# An antibody Fv against a YhbY family RNA-binding protein

The target, a YhbY family protein from a Clostridiales bacterium: MELKGKQRAYLRSLANNLDTILYVGKDGITDNIIREANDLLDKRELIKCAVQQNAPLSAKEAIIELCDRTSASPVQTIGRRFTIYRQNEEEPVITLP

The starting Fv: VH: QVQLVQSGAEVKKPGSSVKVSCKASGGFIGNYKISWVRQAPGQGLEWMGWIIPVYGKTNYAQKFQGRVIITADESSNTAYMELNSLKSEDTAVYYCAKLSETLPGGGDYEYVDVLLIWGQGTMVTVSS VL: DIVLTQTPLSLPVSLGDQASISCRSSQSLLDSDGYTYLHWYLQKPGQSPKLLIYKVSNLLSGVPDRFSGSGSGTDFTLKISRVEAEDLGVYFCSQTDEIGRVTFGAGTKLELK

Predicted structure:
Amino acid sequence: MELKGKQRAYLRSLANNLDTILYVGKDGITDNIIREANDLLDKRELIKCAVQQNAPLSAKEAIIELCDRTSASPVQTIGRRFTIYRQNEEEPVITLP
Amino acid sequence: QVQLVQSGAEVKKPGSSVKVSCKASGGFIGNYKISWVRQAPGQGLEWMGWIIPVYGKTNYAQKFQGRVIITADESSNTAYMELNSLKSEDTAVYYCAKLSETLPGGGDYEYVDVLLIWGQGTMVTVSS
Amino acid sequence: DIVLTQTPLSLPVSLGDQASISCRSSQSLLDSDGYTYLHWYLQKPGQSPKLLIYKVSNLLSGVPDRFSGSGSGTDFTLKISRVEAEDLGVYFCSQTDEIGRVTFGAGTKLELK
């Protein structure tokens, strides 16, 4: 899903209140990380993630790969943290502008 | 406006277990990372672990690995810390605290990673 | 494991004195993002700890400007330019790592002579 500028700005405003709930470590984007991301996106739609210093990829690389693998939309990257969004079409939680 | 309110003081015998509760108000605990910190009388602060309630994932300090169980119940907006095989050395005040990655009113997404909001503390006394 | 060593453990003062408290880390706390997640808390008797200074030198809103923090790498300092009665208590430095684990120094008790 491609986000419009207004939608991305709204999601970034919500993300300011989120804590990091998914950590990408030394093994990078594994099948287990993808499964965990899918479960969290289903529950919250908008999740904050972080790469650890020992990760084999940057946050900018991780957001691209994880979004491709989960069909999520990138929202923002700041330092080692990144935020992704995927609507739960069956039970939406967030209403986009 | 977010507050953490803990269960009352407990007196326990050695070898038993204690479970301390930490109820959030003014916010949904599912959006938090909740830490537990203890302080023996006259001593410093000792971090025990955290939980990410929406995920159920925990991280424990090595000293407490195997004895501490941190859980959360989103429906009651409450986190719990259980410490097993109690010894006299476990006599302490136990705090829950929210790790805040940003500050209220911060407009630029600057990360701080501080324990900003603390419960009032729960005294646990272990004596024979 | 990171160890934070505070000195002194007890700091007797008179009201109006300048106070200085040191926190030394066993390894550099400079993060790859260019920030240092070294914080200072004050705990008054019978109370929970309260944040004063975050990321070395930033005062939390409402903290008087007689407090200051400085340092880099492994060596950090909290100063009070003129100690007031409300400043008495135990000061803790802390660090938060990249996954949210926290380490505390042993504390420095600021008390009247």

Numbering is sequential along each chain; binder residues are marked VH or VL, and unmarked ones are the target's. Every structure and change in binding here was predicted, and none was measured.

The site had a partly hydrophobic patch, Ile21 and Leu40, under CDR-H2. CDR-H3 covered a more polar stretch including Asn16, Asp19, Thr20 and Arg81, while VL met Tyr23, Gln52, Gln53 and Arg80. Each trial was compared with the best design so far, the reference.

## CDR-L3 and CDR-H1

We begin with VH Tyr32→Phe and VL Glu98→Asn. The tyrosine had grazed Asp19; the glutamate had lain against Gln52 and Gln53, hydrogen-bonded to the latter's backbone and salt-bridged Arg80. The sequence containing both was predicted to bind more loosely. Phenylalanine still grazed Asp19, but the short, neutral asparagine kept only faint contacts, the likelier cause.

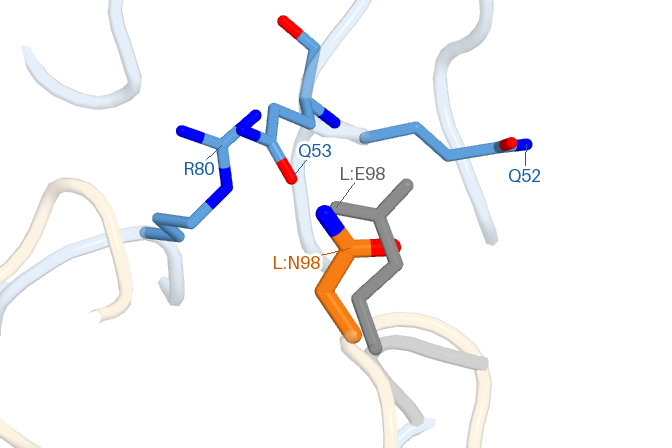
VL Glu98→Asn beside Gln52, Gln53 and Arg80, with the old side chain gray, the new orange and target residues blue. Dashes in these pictures mark polar contacts in a single prediction; a bond that most other predictions lack is treated as absent in the text.

Trial 2 paired VH Phe28→Trp, at the fringe of Arg44, with VL Ile99→Pro, where isoleucine had rested against Tyr23 and Gln52. When you put these in, predicted affinity fell sharply. Tryptophan settled against Arg44, but proline hardly reached either of isoleucine's partners, suggesting that their packing mattered more.

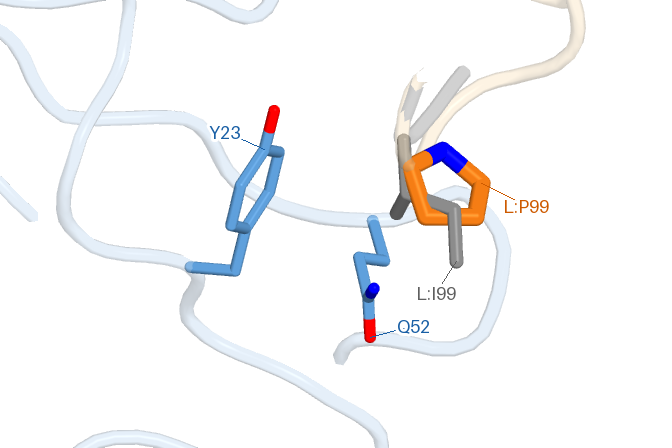
VL Ile99→Pro with Tyr23 and Gln52.

## The VH tyrosines and their neighbours

Next came VH Tyr55→Val and VH Tyr109→Phe. The first tyrosine had touched Leu40 and hydrogen-bonded to Glu36; the second had touched Asn16 and Ile78. The pair probably made no difference to modelled binding, so the reference stayed. Valine kept Leu40 and phenylalanine kept Ile78, so perhaps those hydrophobic contacts sufficed.

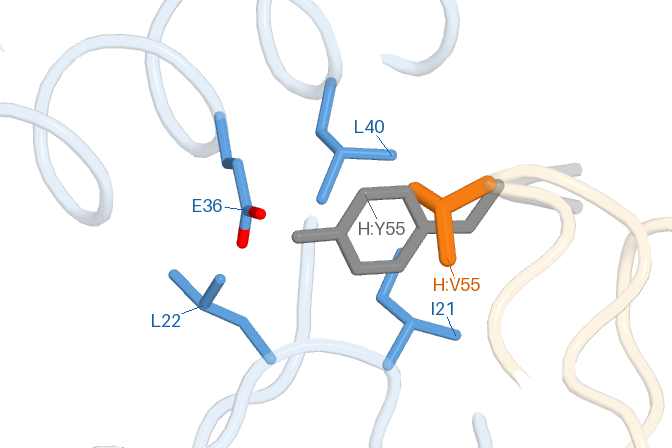
VH Tyr55→Val with Ile21, Leu22, Glu36 and Leu40.

Trial 4 combined VH Tyr32→Leu, near Asp19, with VH Tyr111→Lys, where tyrosine had hydrogen-bonded to Lys48 and leaned on Ile78 and Arg81. This sequence was predicted to bind more tightly and became the reference. Leucine made no lasting contact, lysine kept only Arg81, and VH Asp113 lost its salt bridge there. However, VH Lys33 gained packing against Asp19 and a hydrogen bond to Thr20's backbone, so the benefit may have been indirect.

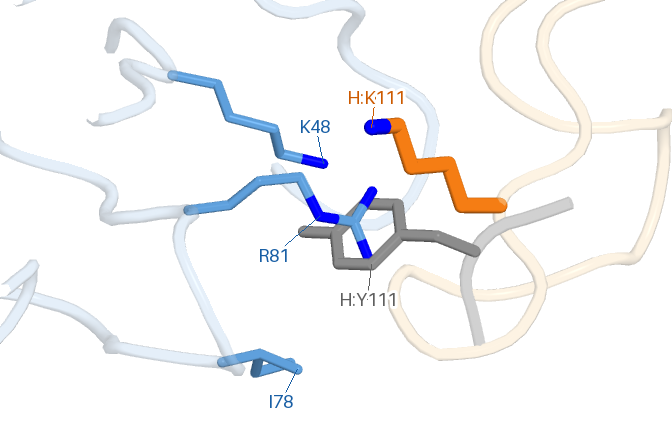
VH Tyr111→Lys with Lys48, Ile78 and Arg81.

In trial 5, VH Leu32→Tyr replaced that unengaged leucine, and VL Ser32→Pro replaced a serine hydrogen-bonded to Arg80. With both in the binder, computed affinity fell. Tyrosine brushed Asp19 and proline met Gln53. VH Lys33 lost its recent gains, hinting that it sat better next to leucine.

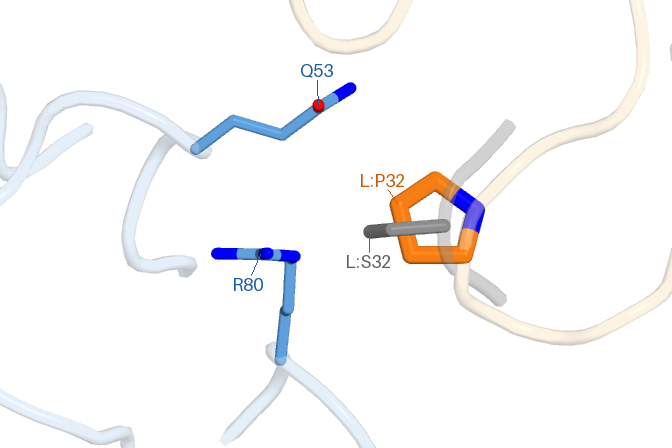
VL Ser32→Pro with Gln53 and Arg80.

Trial 6 made VH Tyr109→Gly, where the ring now only skimmed Arg81, and VL Ile99→Met, against Tyr23 and Gln52. Together they were predicted to impair binding severely. Glycine's backbone bonded to Arg81 and methionine kept both partners, so local contacts explained little. Glycine may have loosened the loop, since VH Asp108 lost a backbone bond to Asn16.

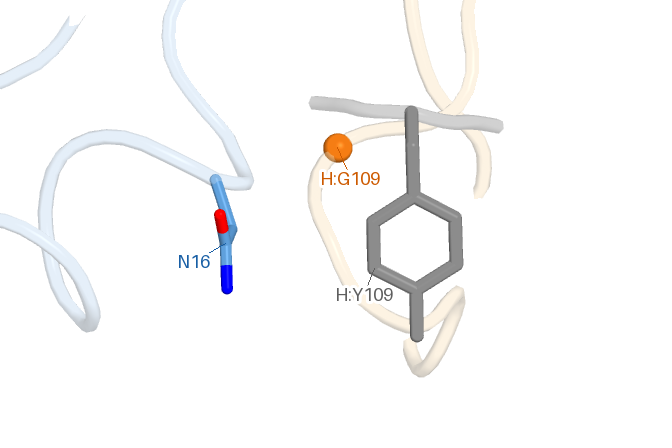
VH Tyr109→Gly near Asn16, with the old binder laid onto the new pose.

Then came VH Tyr55→Ser and VH Asp108→Gln. The tyrosine had bonded to Ile21's backbone and covered Glu36 and Leu40; the aspartate had used its backbone to bond to Asn16 and Arg81. The resulting sequence bound more tightly in the prediction and became the reference. Serine scarcely reached Leu40, but glutamine kept the backbone bonds, nestled against Ala15, Asn16 and Ile78, and hydrogen-bonded to Lys48 and Gln76. Its longer reach and an amide that can both donate and accept hydrogen bonds plausibly outweighed the lost ring.

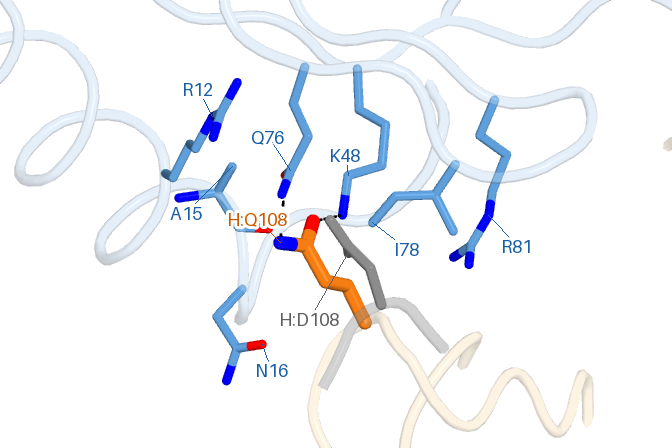
VH Asp108→Gln with Ala15, Asn16, Lys48, Gln76, Ile78 and Arg81.

## Around Arg80

Trial 8, VL Ser32→Gly with VL Glu98→Thr, changed both a hydrogen-bond partner and a salt-bridge partner of Arg80. When you put these in, predicted affinity dropped steeply. Both newcomers made only glancing contacts. Like asparagine earlier, threonine presumably lacked the length and charge to hold Gln53 and Arg80 together.

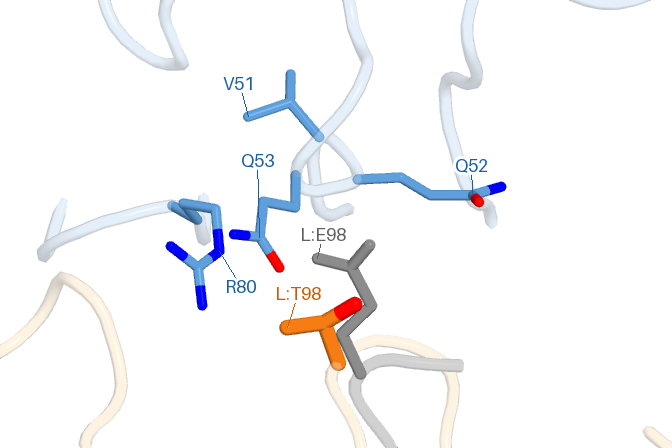
VL Glu98→Thr with Val51, Gln52, Gln53 and Arg80.

## CDR-H2 and CDR-H3

Trial 9 took VH Ile52→Met, against Ile21, and VH Thr102→Val, in light contact with Asn16 and Asp19. The pair impaired modelled binding. Methionine still met Ile21 and valine stayed peripheral, but VH Lys33 and VH Gln108 lost hydrogen bonds, so the cost may have come through shifted neighbours.

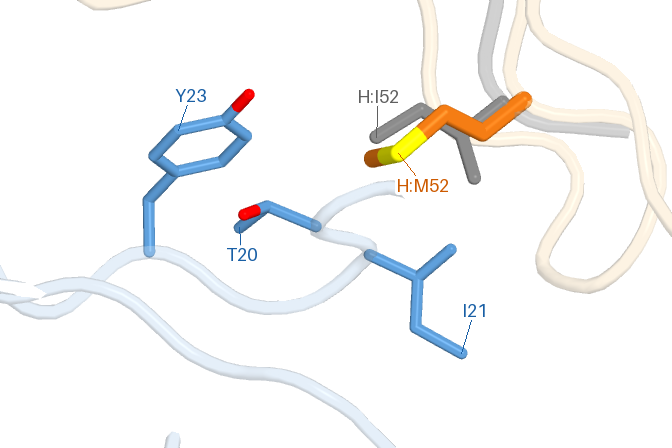
VH Ile52→Met with Thr20, Ile21 and Tyr23.

VH Val54→Phe and VH Gln108→Met followed. The valine had fitted against Ile21, Leu40 and Arg44, its backbone bonded to Lys43; the glutamine had held its network around Asn16, Lys48 and Gln76. This sequence was predicted to bind far more loosely, and it could not be placed reliably on the target. Phenylalanine may have been too bulky, and methionine lacked the amide, but both explanations remained conjecture.

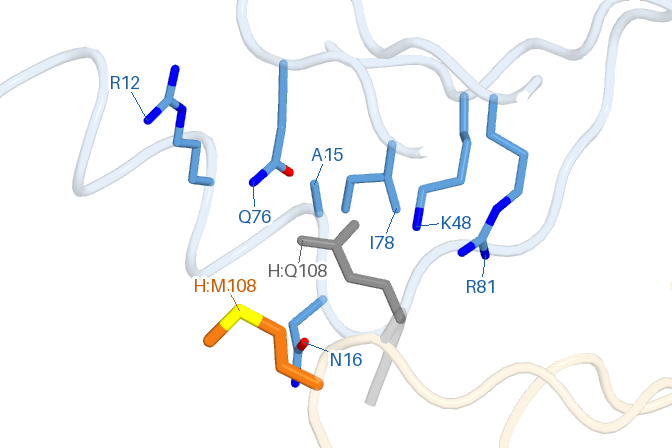
VH Gln108→Met laid onto the earlier design's pose, near Asn16, Lys48, Gln76 and Arg81.

Trial 11 joined VH Lys111→Tyr, against Arg81, to VL Asp31→Lys, where aspartate had salt-bridged Arg80. When you made both changes, computed affinity fell. Tyrosine regained Lys48 and Ile78, while VH Gln108 lost its bonds to Lys48 and Gln76, possibly through competition. The new VL lysine found no steady partner, perhaps repelled by Arg80.

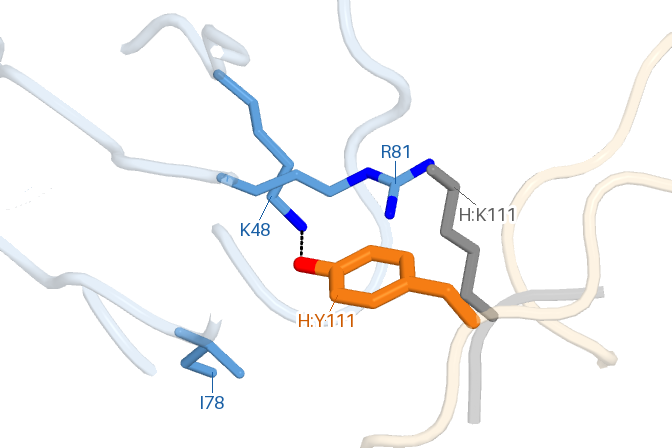
VH Lys111→Tyr with Lys48, Ile78 and Arg81.

Trial 12 brought VH Glu101→Tyr and VH Gly107→Tyr. The glutamate, despite a like charge nearby on Asp19, had hydrogen-bonded to that residue and Thr20 and salt-bridged Arg81; the glycine had brushed Asn16. The changes were predicted to impair binding greatly, and no dependable arrangement emerged. Losing the carboxylate or crowding the loop with rings could each have been responsible.

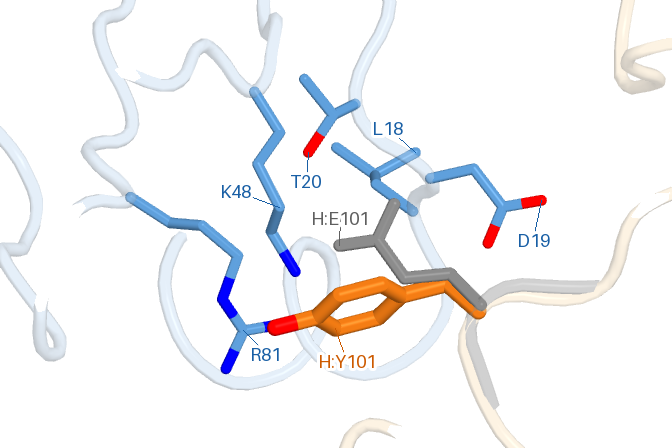
VH Glu101→Tyr laid onto the earlier design's pose, near Asp19, Thr20 and Arg81.

Trial 13 changed two serines: VH Ser55→Tyr, just within reach of Leu40, and VL Ser32→Ala, where the serine had bonded to Arg80. The sequence containing them was predicted to bind more tightly and became the reference. Tyrosine again covered Glu36 and Leu40 and bonded to Ile21's backbone, while alanine only grazed Arg80. The restored ring was a plausible contributor, though neither change was tested alone.

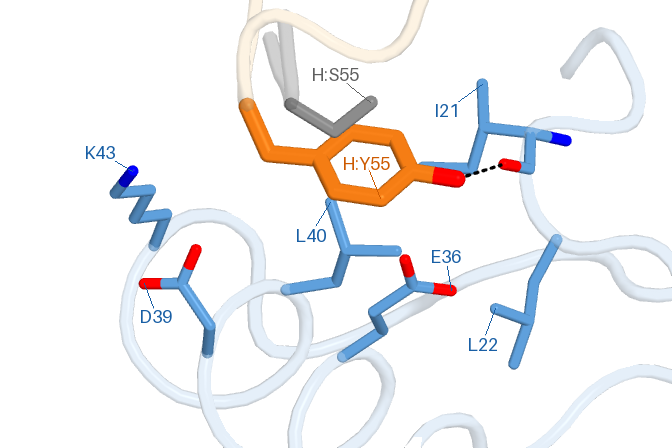
VH Ser55→Tyr with Ile21, Glu36, Leu40 and Lys43.

## From the Arg44 edge to Thr20

Trial 14 made VH Phe28→His, at the edge of Arg44, and VL Ile99→Leu, against Tyr23 and Gln52. When you put these in, predicted affinity fell a long way. Histidine made no stable contact, leucine lost Tyr23, and VH Gln108 lost backbone bonds to Asn16. Isoleucine's particular shape may have mattered, since proline, methionine and leucine all accompanied large losses.

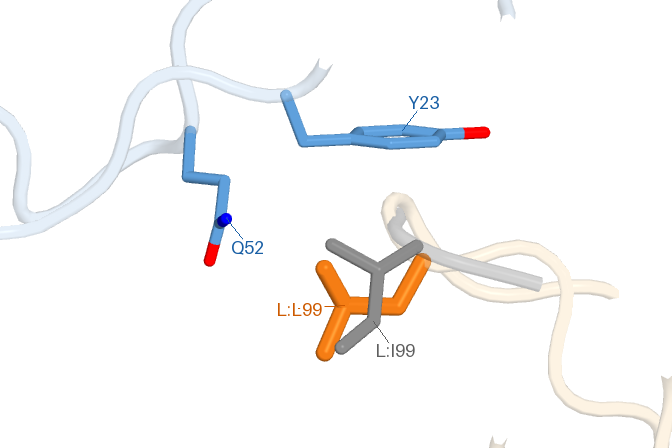
VL Ile99→Leu with Tyr23 and Gln52.

In trial 15, VH Phe28→Ile replaced the same ring by Arg44, and VH Gln108→Asp replaced the amide bonded to Lys48 and Gln76. Together they impaired computed binding. Neither new residue held on to the target, which supported the idea that glutamine's reach was useful.

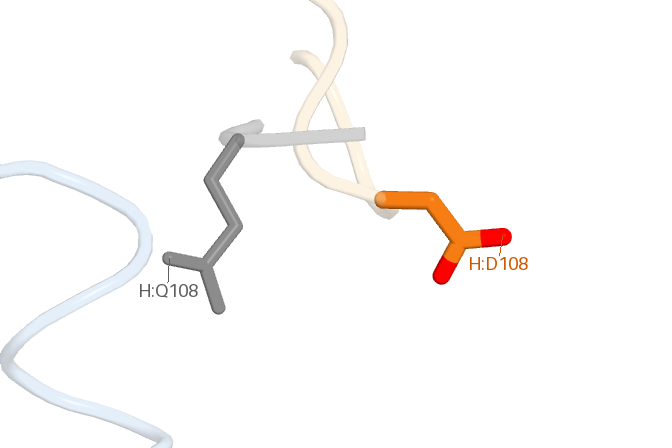
VH Gln108→Asp, with the old binder laid onto the new pose and no target residue close enough to draw.

Trial 16 paired VH Glu101→Ser, within the Asp19, Thr20 and Arg81 network, with VH Thr102→Ser, on the margin of Asn16 and Asp19. This sequence was predicted to bind far more loosely, and its position on the target was uncertain. With a small replacement faring as poorly as a large one, the glutamate's own chemistry seemed important.

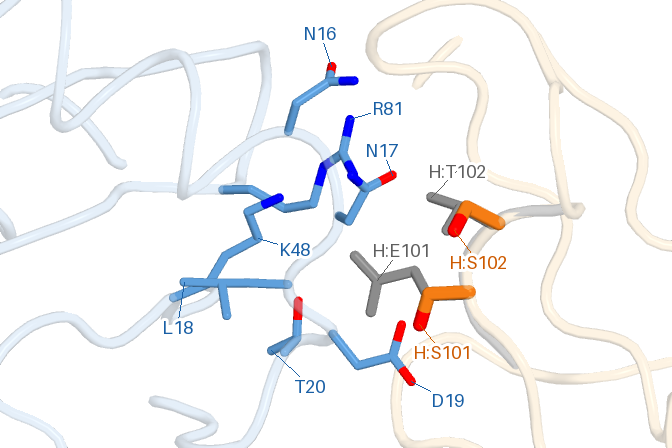
VH Glu101→Ser and VH Thr102→Ser laid onto the earlier design's pose, near Asn16, Asp19, Thr20 and Arg81.

## The whole interface

The best design was the reference from trial 13: VH: QVQLVQSGAEVKKPGSSVKVSCKASGGFIGNLKISWVRQAPGQGLEWMGWIIPVYGKTNYAQKFQGRVIITADESSNTAYMELNSLKSEDTAVYYCAKLSETLPGGGQYEKVDVLLIWGQGTMVTVSS VL: DIVLTQTPLSLPVSLGDQASISCRSSQSLLDADGYTYLHWYLQKPGQSPKLLIYKVSNLLSGVPDRFSGSGSGTDFTLKISRVEAEDLGVYFCSQTDEIGRVTFGAGTKLELK

It carried VH Tyr32→Leu, VH Asp108→Gln, VH Tyr111→Lys and VL Ser32→Ala. Its interface was modelled confidently, and it was predicted to bind far better than the start.

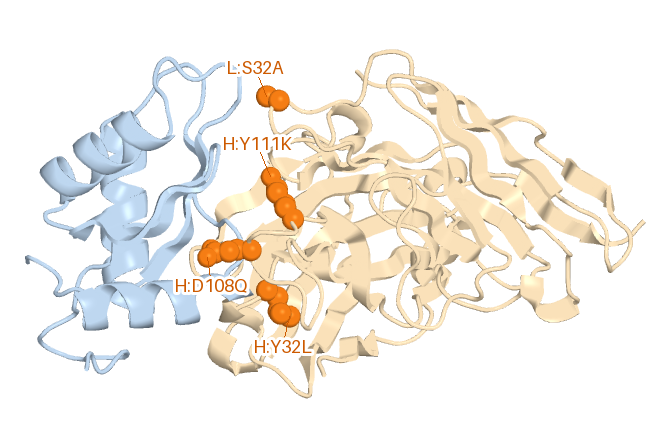
The final complex, with the target pale blue, the binder pale orange and side chains that differ from the start as orange spheres.

So what did this target want? Changes came in pairs, so each assignment is an inference. The predictions favored acidic side chains facing the arginines: VH Glu101 at Arg81, and VL Asp31 and VL Glu98 at Arg80. They favored a long amide, VH Gln108, reaching Lys48 and Gln76, with lysine at VH 111 and leucine beside VH Lys33. For packing, they favored keeping the β-branched VH Ile52, VH Val54 and VL Ile99. Tyrosine suited VH 55, although smaller residues were tolerated, and the hydroxyl at VL 32 was dispensable.

The predictions went against removing or reversing those negative charges, replacing VH Gln108, stripping VH 109 to glycine, and exchanging the β-branched residues for other hydrophobic shapes, even one as close as leucine is to isoleucine.